# Fitting a minibinder to a MarR family transcriptional regulator

The binder covers a largely helical surface of its target, a MarR family transcriptional regulator. Nonpolar side chains from near both ends of the target chain lie alongside a charged region that includes a short loop.

Target sequence: MKELEDLTIIEKEVLLVFCDANNFSLSSHIPLEAVKRRLRDLSPKLVKKAINLLLTNGFIMKHPTRHRITYQLTKKGLHSGNQIKLGISNL

Starting minibinder, 88 residues: SLEEEILALARELPKKTNPEERKEILDKIVKALKKMKPSDKSASRFIKYAKRLIKERVKRFEPGDPELYLRRVLRSLMLKYLEMLKKQ

Modelled complex:
């Protein structure tokens, strides 16, 4: 199970986009398209790979709704996103 | 150093609301990257990362959403700099 320290730069960027899209909230859940739209400067293959890595390592989780699968942050994902954001702010 | 100059320019990106001013700062970052001489391993790695970022990512980002573009470029450079500091 990978921790924040094991993430690549691309994986950290994708995690931060999930955090932004969910307003750094555990109760928010969004469709994957909302995240992908914010990541158009990355190849779709790299984005898909990063999202799958974040899923399998417990940074994000699926949230099924009546109409489609959405995605939300886990406690691990939110905490990790806050740590990355704090590191950037301290530069 | 040129690394610090590039980061200072990247910090200025969010402060500019005019797309032309944002493009001007990005052009300065690109120009500074092209001037860098890899005099040590750290500078060489930063230059290599920044060149790859420009080649693969900036070309794909269309200027229709300049705030998203600038935020993403800034974030990527800051993350790389943090990575380099951590390895010291």
């Amino acid at each position: 199970m990978k921790e924040l320290e094991d993430l690549t730069i691309i994986e950290k960027e994708v995690l931060l986009v999930f955090c932004d899209a969910n307003n750094f909230s555990l109760s928010s859940h969004i469709p994957l398209e909302a995240v992908k739209r914010r990541l158009r400067d990355l190849s779709p293959k790299l984005v898909k790979k990063a999202i799958n890595l974040l899923l399998t390592n417990g940074f994000i989780m699926k949230h099924p709704t009546r109409h489609r699968i959405t995605y939300q942050l886990t406690k691990k994902g939110l905490h990790s996103g806050n740590q990355i954001k704090l590191g950037i702010s301290n530069l | 150093s040129l690394e610090e100059e590039i980061l200072a320019l990247a910090r200025e990106l969010p402060k500019k609301t005019n797309p032309e001013e944002r493009k001007e700062i990005l052009d300065k970052i690109v120009k500074a990257l092209k001037k860098m001489k890899p005099s040590d391993k750290s500078a060489s790695r930063f230059i290599k990362y920044a060149k790859r970022l420009i080649k693969e990512r900036v070309k794909r980002f269309e200027p229709g959403d300049p705030e998203l573009y600038l935020r993403r470029v800034l974030r990527s450079l800051m993350l790389k700099y943090l990575e380099m500091l951590k390895k010291q």

All structures and binding effects here are computed rather than measured. Each round is compared with the working design, the best binder so far.

Binder helix 4 supplies most of the starting interface. Its M78, L79 and L82 cover target I88 and nearby residues, while its S76 hydrogen-bonds to target E13. Binder R72, together with R57 of helix 3, forms salt bridges with target E13 and D41.

## The rim of the interface

In round 1, swapping in E3K+I47A is predicted to give a stronger binder. In helix 1, E3 has no lasting target contact, whereas K3 rests against target L91 and hydrogen-bonds to its backbone. Binder position 47 stays off the interface. Lysine's long, positive side chain may suit the end of the target chain, but neither replacement is tested alone. Both enter the working design.

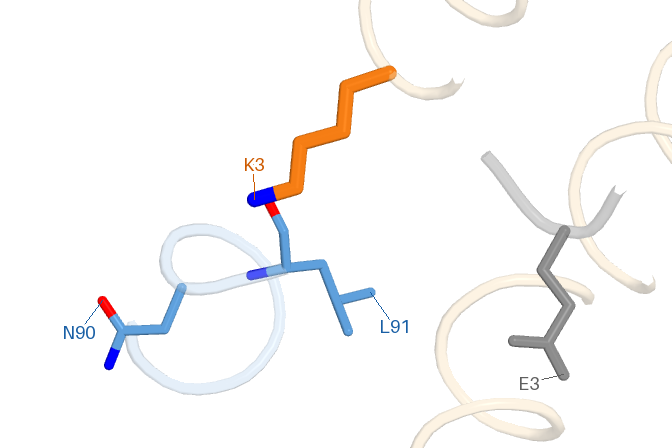
E3K near target N90 and L91, with the old binder overlaid on the new pose; old side chains are gray, new ones orange and target residues blue. These views use one predicted model apiece and draw its polar contacts as dashes; the text counts only contacts that most of the models share.

If you make R45E in round 2, predicted binding goes up. Neither side chain at this helix 3 position touches the target consistently, so contacts do not explain the benefit of reversing the charge. R45E is carried forward.

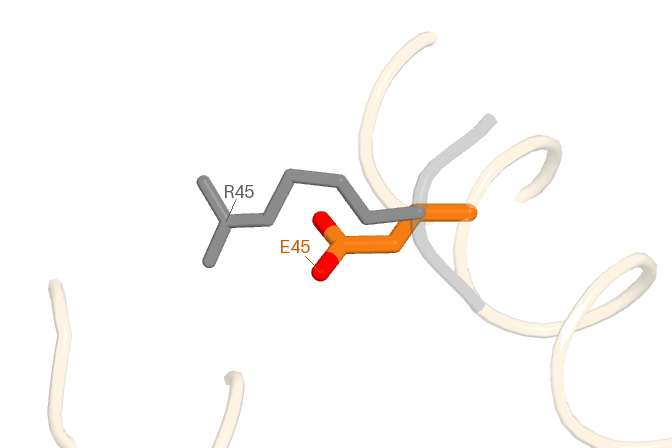
R45E, with no target residue near enough to draw.

If L82M is introduced in round 3, binding is expected to stay about the same. Methionine lies against target G87, I88 and L91 just as leucine does, suggesting that either nonpolar side chain serves this patch. The working design keeps L82.

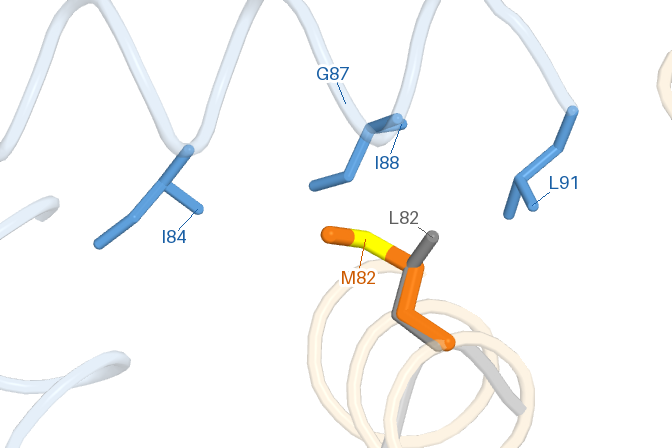
L82M beside target I84, G87, I88 and L91.

In round 4, the model suggests that R60Q+E83M+L85E leaves affinity far lower. Beforehand, binder R60 lies along target D41, L42 and S43, while binder E83 and L85 only graze target I9 and L91, respectively. The variant cannot be placed reliably, so its contacts are unknown. Removing a positive charge beside target D41 may contribute, and the set is dropped.

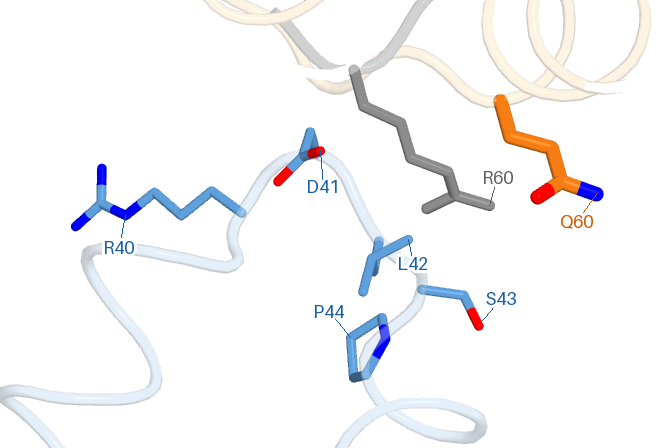
R60Q, overlaid on the earlier pose, near target R40 through P44.

## Helix 4 and the scaffold behind it

Swapping in R75H+L79F in round 5 gives a far weaker binder in the prediction. In the working design, R75 touches target L16 and pairs with target D20, and L79 nestles among target I9, K12 and I88. No dependable complex emerges for the variant. The rigid rings may fit poorly here, though their effects cannot be separated. Neither is kept.

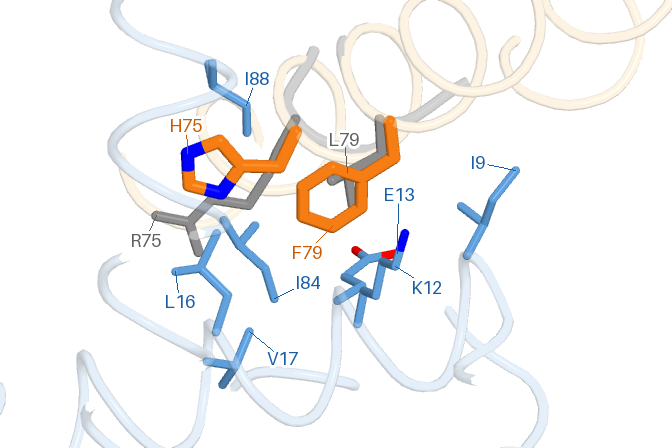
R75H+L79F with target residues including I9, K12, L16 and I88.

If you make I6V in round 6, computed binding stays put. This helix 1 position makes no regular target contact with either side chain. Elsewhere, binder Y69 loses touch with target D41 at no apparent cost. I6 remains.

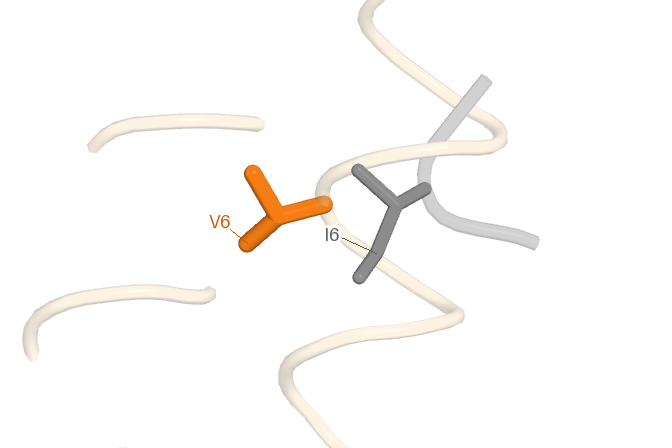
I6V, with no target residue within drawing range.

If R72K+M78V is introduced in round 7, binding is predicted to weaken sharply. Binder R72 ordinarily bridges target E13 and D41, touches target V17 and hydrogen-bonds to the backbone of target R38; binder M78 covers target I88 and L91. The variant's placement is uncertain. Lysine keeps the charge but may be unable to reproduce arginine's network, and valine has less reach than methionine. The pair is discarded.

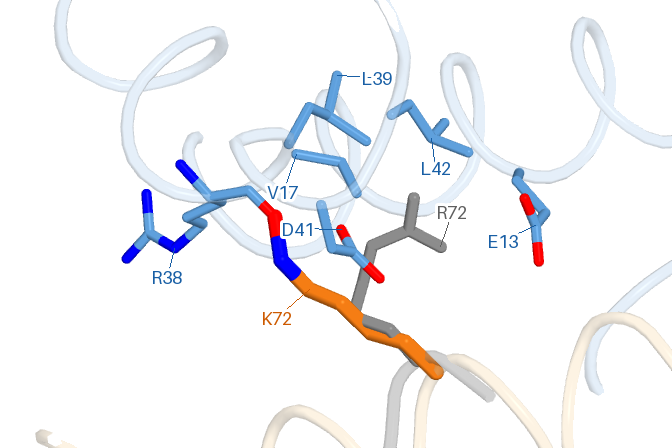
R72K near target E13, V17, R38 and D41.

For round 8, the model suggests that S76E+K80E leaves affinity much lower. Binder S76 hydrogen-bonds to target E13, and binder K80 leans on target I9. There is no trustworthy structure of the variant complex, but repulsion between the new glutamates and target E13 is a reasonable inference. The working design is unchanged.

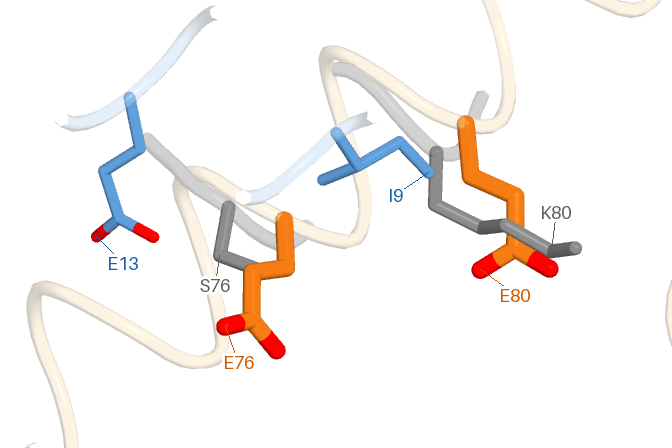
S76E+K80E facing target I9 and E13.

Swapping in D65G+M78E+L82K in round 9 is expected to leave a far weaker binder. Binder loop residue D65 has no stable partner at this stage, while M78 and L82 together cover target G87, I88 and L91. Placing charges at both positions may disturb this nonpolar packing, although the new contacts cannot be established. None of the replacements is retained.

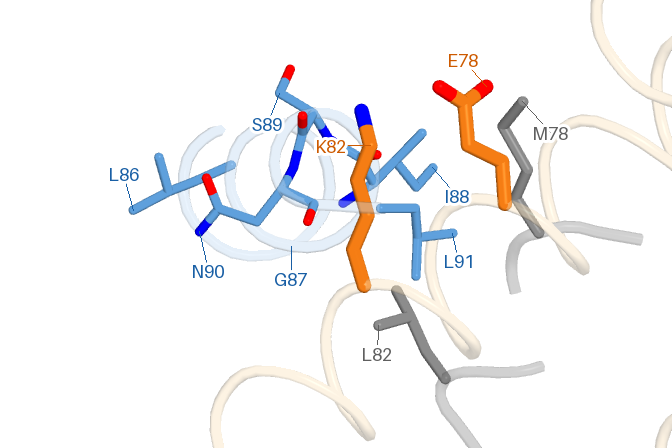
M78E+L82K, overlaid on the earlier pose, beside target L86 through L91.

If you make R71K+M78H+L79M in round 10, modelled binding goes down. Binder position 71 only brushes target D20 either way. M79 preserves leucine's contacts and adds target E13, but H78 merely grazes target I88, giving up methionine's packing there and against target L91. Elsewhere, binder R75 gains contact with target I88, and binder R72 stops packing against target D41. Poorer coverage by histidine is one plausible cause, and the set is rejected.

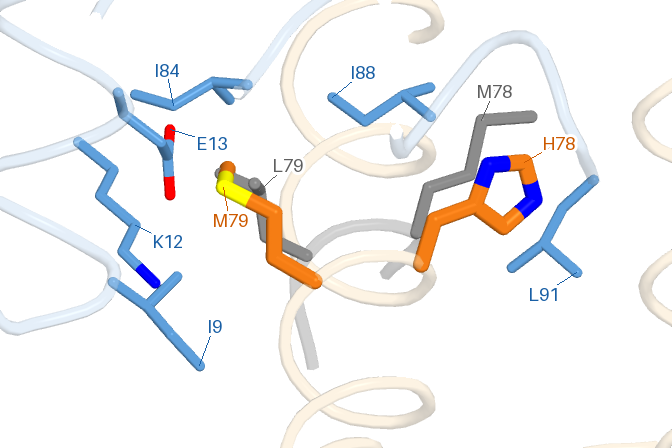
M78H+L79M with target residues including I9, E13, I88 and L91.

If K3N+M36F is introduced in round 11, predicted binding stays about the same. Binder K3, now modelled with a hydrogen bond to the backbone of target S89, becomes an asparagine that just skims target L91. Binder position 36 remains off the interface. The lysine's hydrogen bond therefore seems dispensable, though the working design keeps K3 and M36.

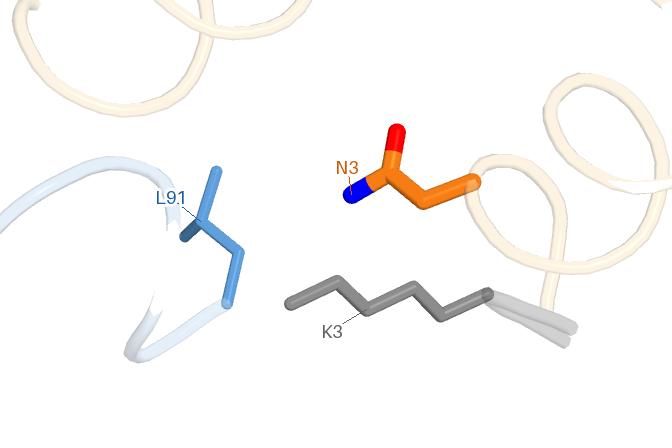
K3N near target L91, with the old binder overlaid on the new pose.

In round 12, the model suggests that L70P+R75L+M78K leaves affinity far higher. L75 gives up arginine's salt bridge to target D20 and lies against target E13 and L16. K78 maintains methionine's packing against target I88 and L91 and adds a hydrogen bond to the latter's backbone. Lysine can do both because its nonpolar stem ends in an amino group.

Binder position 70 has no persistent target contact before or after, though proline could alter the local helix shape. Some packing is lost, including that of binder L79 against target I88. No single replacement can take the credit, and all three join the working design.

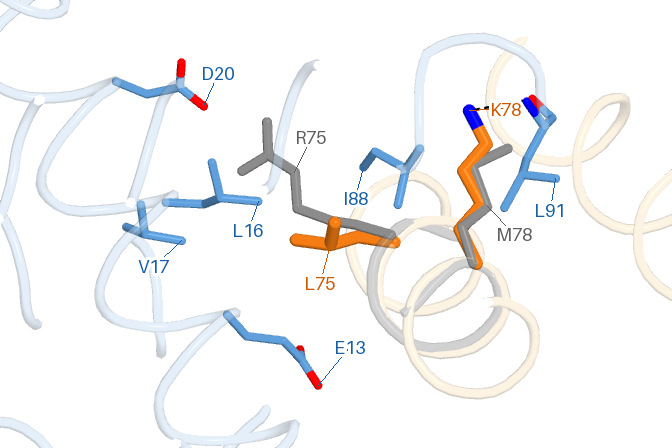
R75L+M78K near target E13, L16, D20, I88 and L91.

Swapping in K23D+I25T in round 13 yields a weaker predicted binder. Both positions lie in helix 2, without sustained target contact in either version. Binder R72 gains packing against target E13, which does not explain the decline. The pair is set aside.

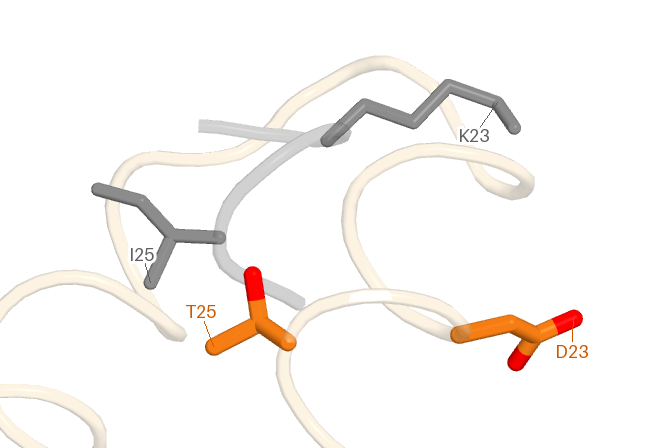
K23D+I25T, with the old binder overlaid on the new pose and no target residue close enough to show.

## Around target I9, E13 and I88

If you make Y69D+S76A+K78L in round 14, computed binding falls steeply. A76 lacks the hydroxyl that bonds to target E13 and only brushes that residue and target I9. L78 still touches target L91 but loses the backbone hydrogen bond and the contact with target I88. Binder position 69 has no steady partner either way, while binder L68 slips off target R38. The missing hydrogen bonds are a plausible explanation, and the set is not adopted.

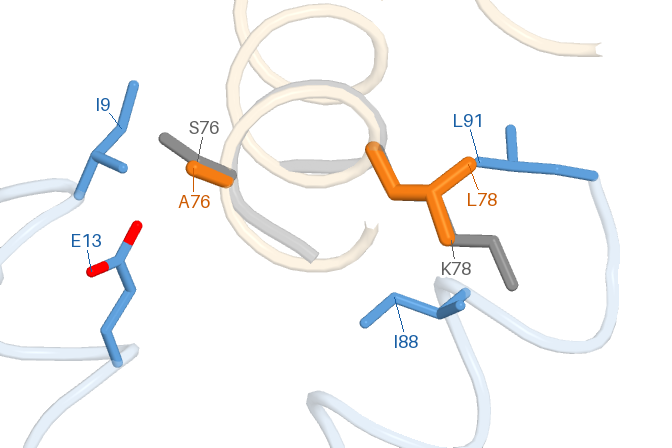
S76A+K78L beside target I9, E13, I88 and L91.

If S76A+K78L+K80M is introduced in round 15, binding is expected to weaken greatly. The same hydrogen-bonding groups disappear, along with the lysine resting on target I9, and no reliable bound arrangement is found. Sharing S76A+K78L with the previous round casts suspicion on that pair without isolating either replacement. The working design stands.

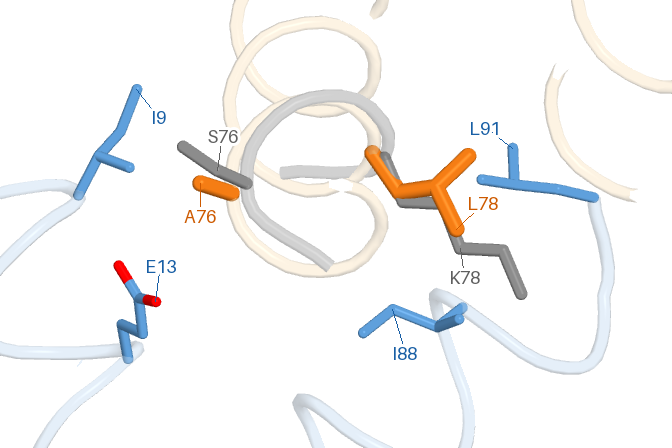
S76A+K78L in this variant, with target I9, E13, I88 and L91.

In round 16, the model suggests that Y49R leaves affinity far lower. Binder Y49, in helix 3, sits against target I9. Arginine's contacts remain unresolved, but a flexible, charged side chain probably covers isoleucine less well than an aromatic ring does. Y49 is retained.

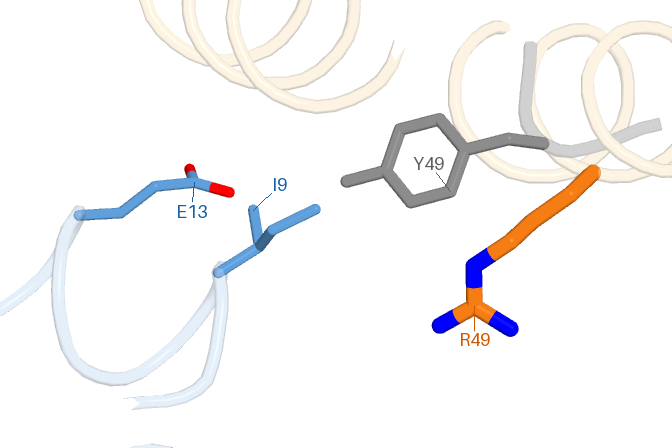
Y49R, overlaid on the earlier pose, near target I9 and E13.

## The whole interface

The best design carries E3K+R45E+I47A+L70P+R75L+M78K and is predicted to bind far better than the starting minibinder.

Final sequence: SLKEEILALARELPKKTNPEERKEILDKIVKALKKMKPSDKSASEFAKYAKRLIKERVKRFEPGDPELYPRRVLLSLKLKYLEMLKKQ

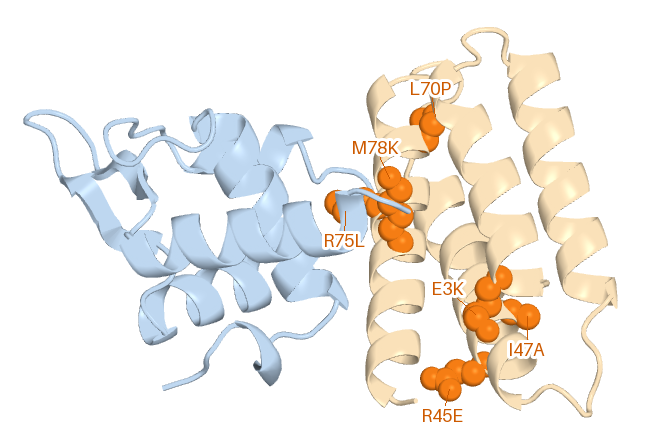
The final complex, with the target pale blue, the binder pale orange and side chains that differ from the start as orange spheres.

The predictions favor nonpolar cover for target I9, supplied by binder Y49 and L79; the evidence for tyrosine is the most direct. Around acidic target E13 and D41, they favor retaining binder R57, R60 and R72 and the small hydrogen-bonding S76, although R57 is never varied. Binder L75 against target L16 and K78 against target I88 and L91 are favored as a set with P70. Binder position 82 accepts leucine or methionine, and away from the interface E45 is preferred to arginine.

The predictions argue against arginine at binder position 49. With less certainty, because the replacements come in groups, they also discourage glutamates near target E13, rings at binder positions 75 and 79, shortening binder R60 or R72, and stripping the hydrogen-bonding groups from binder S76 and K78.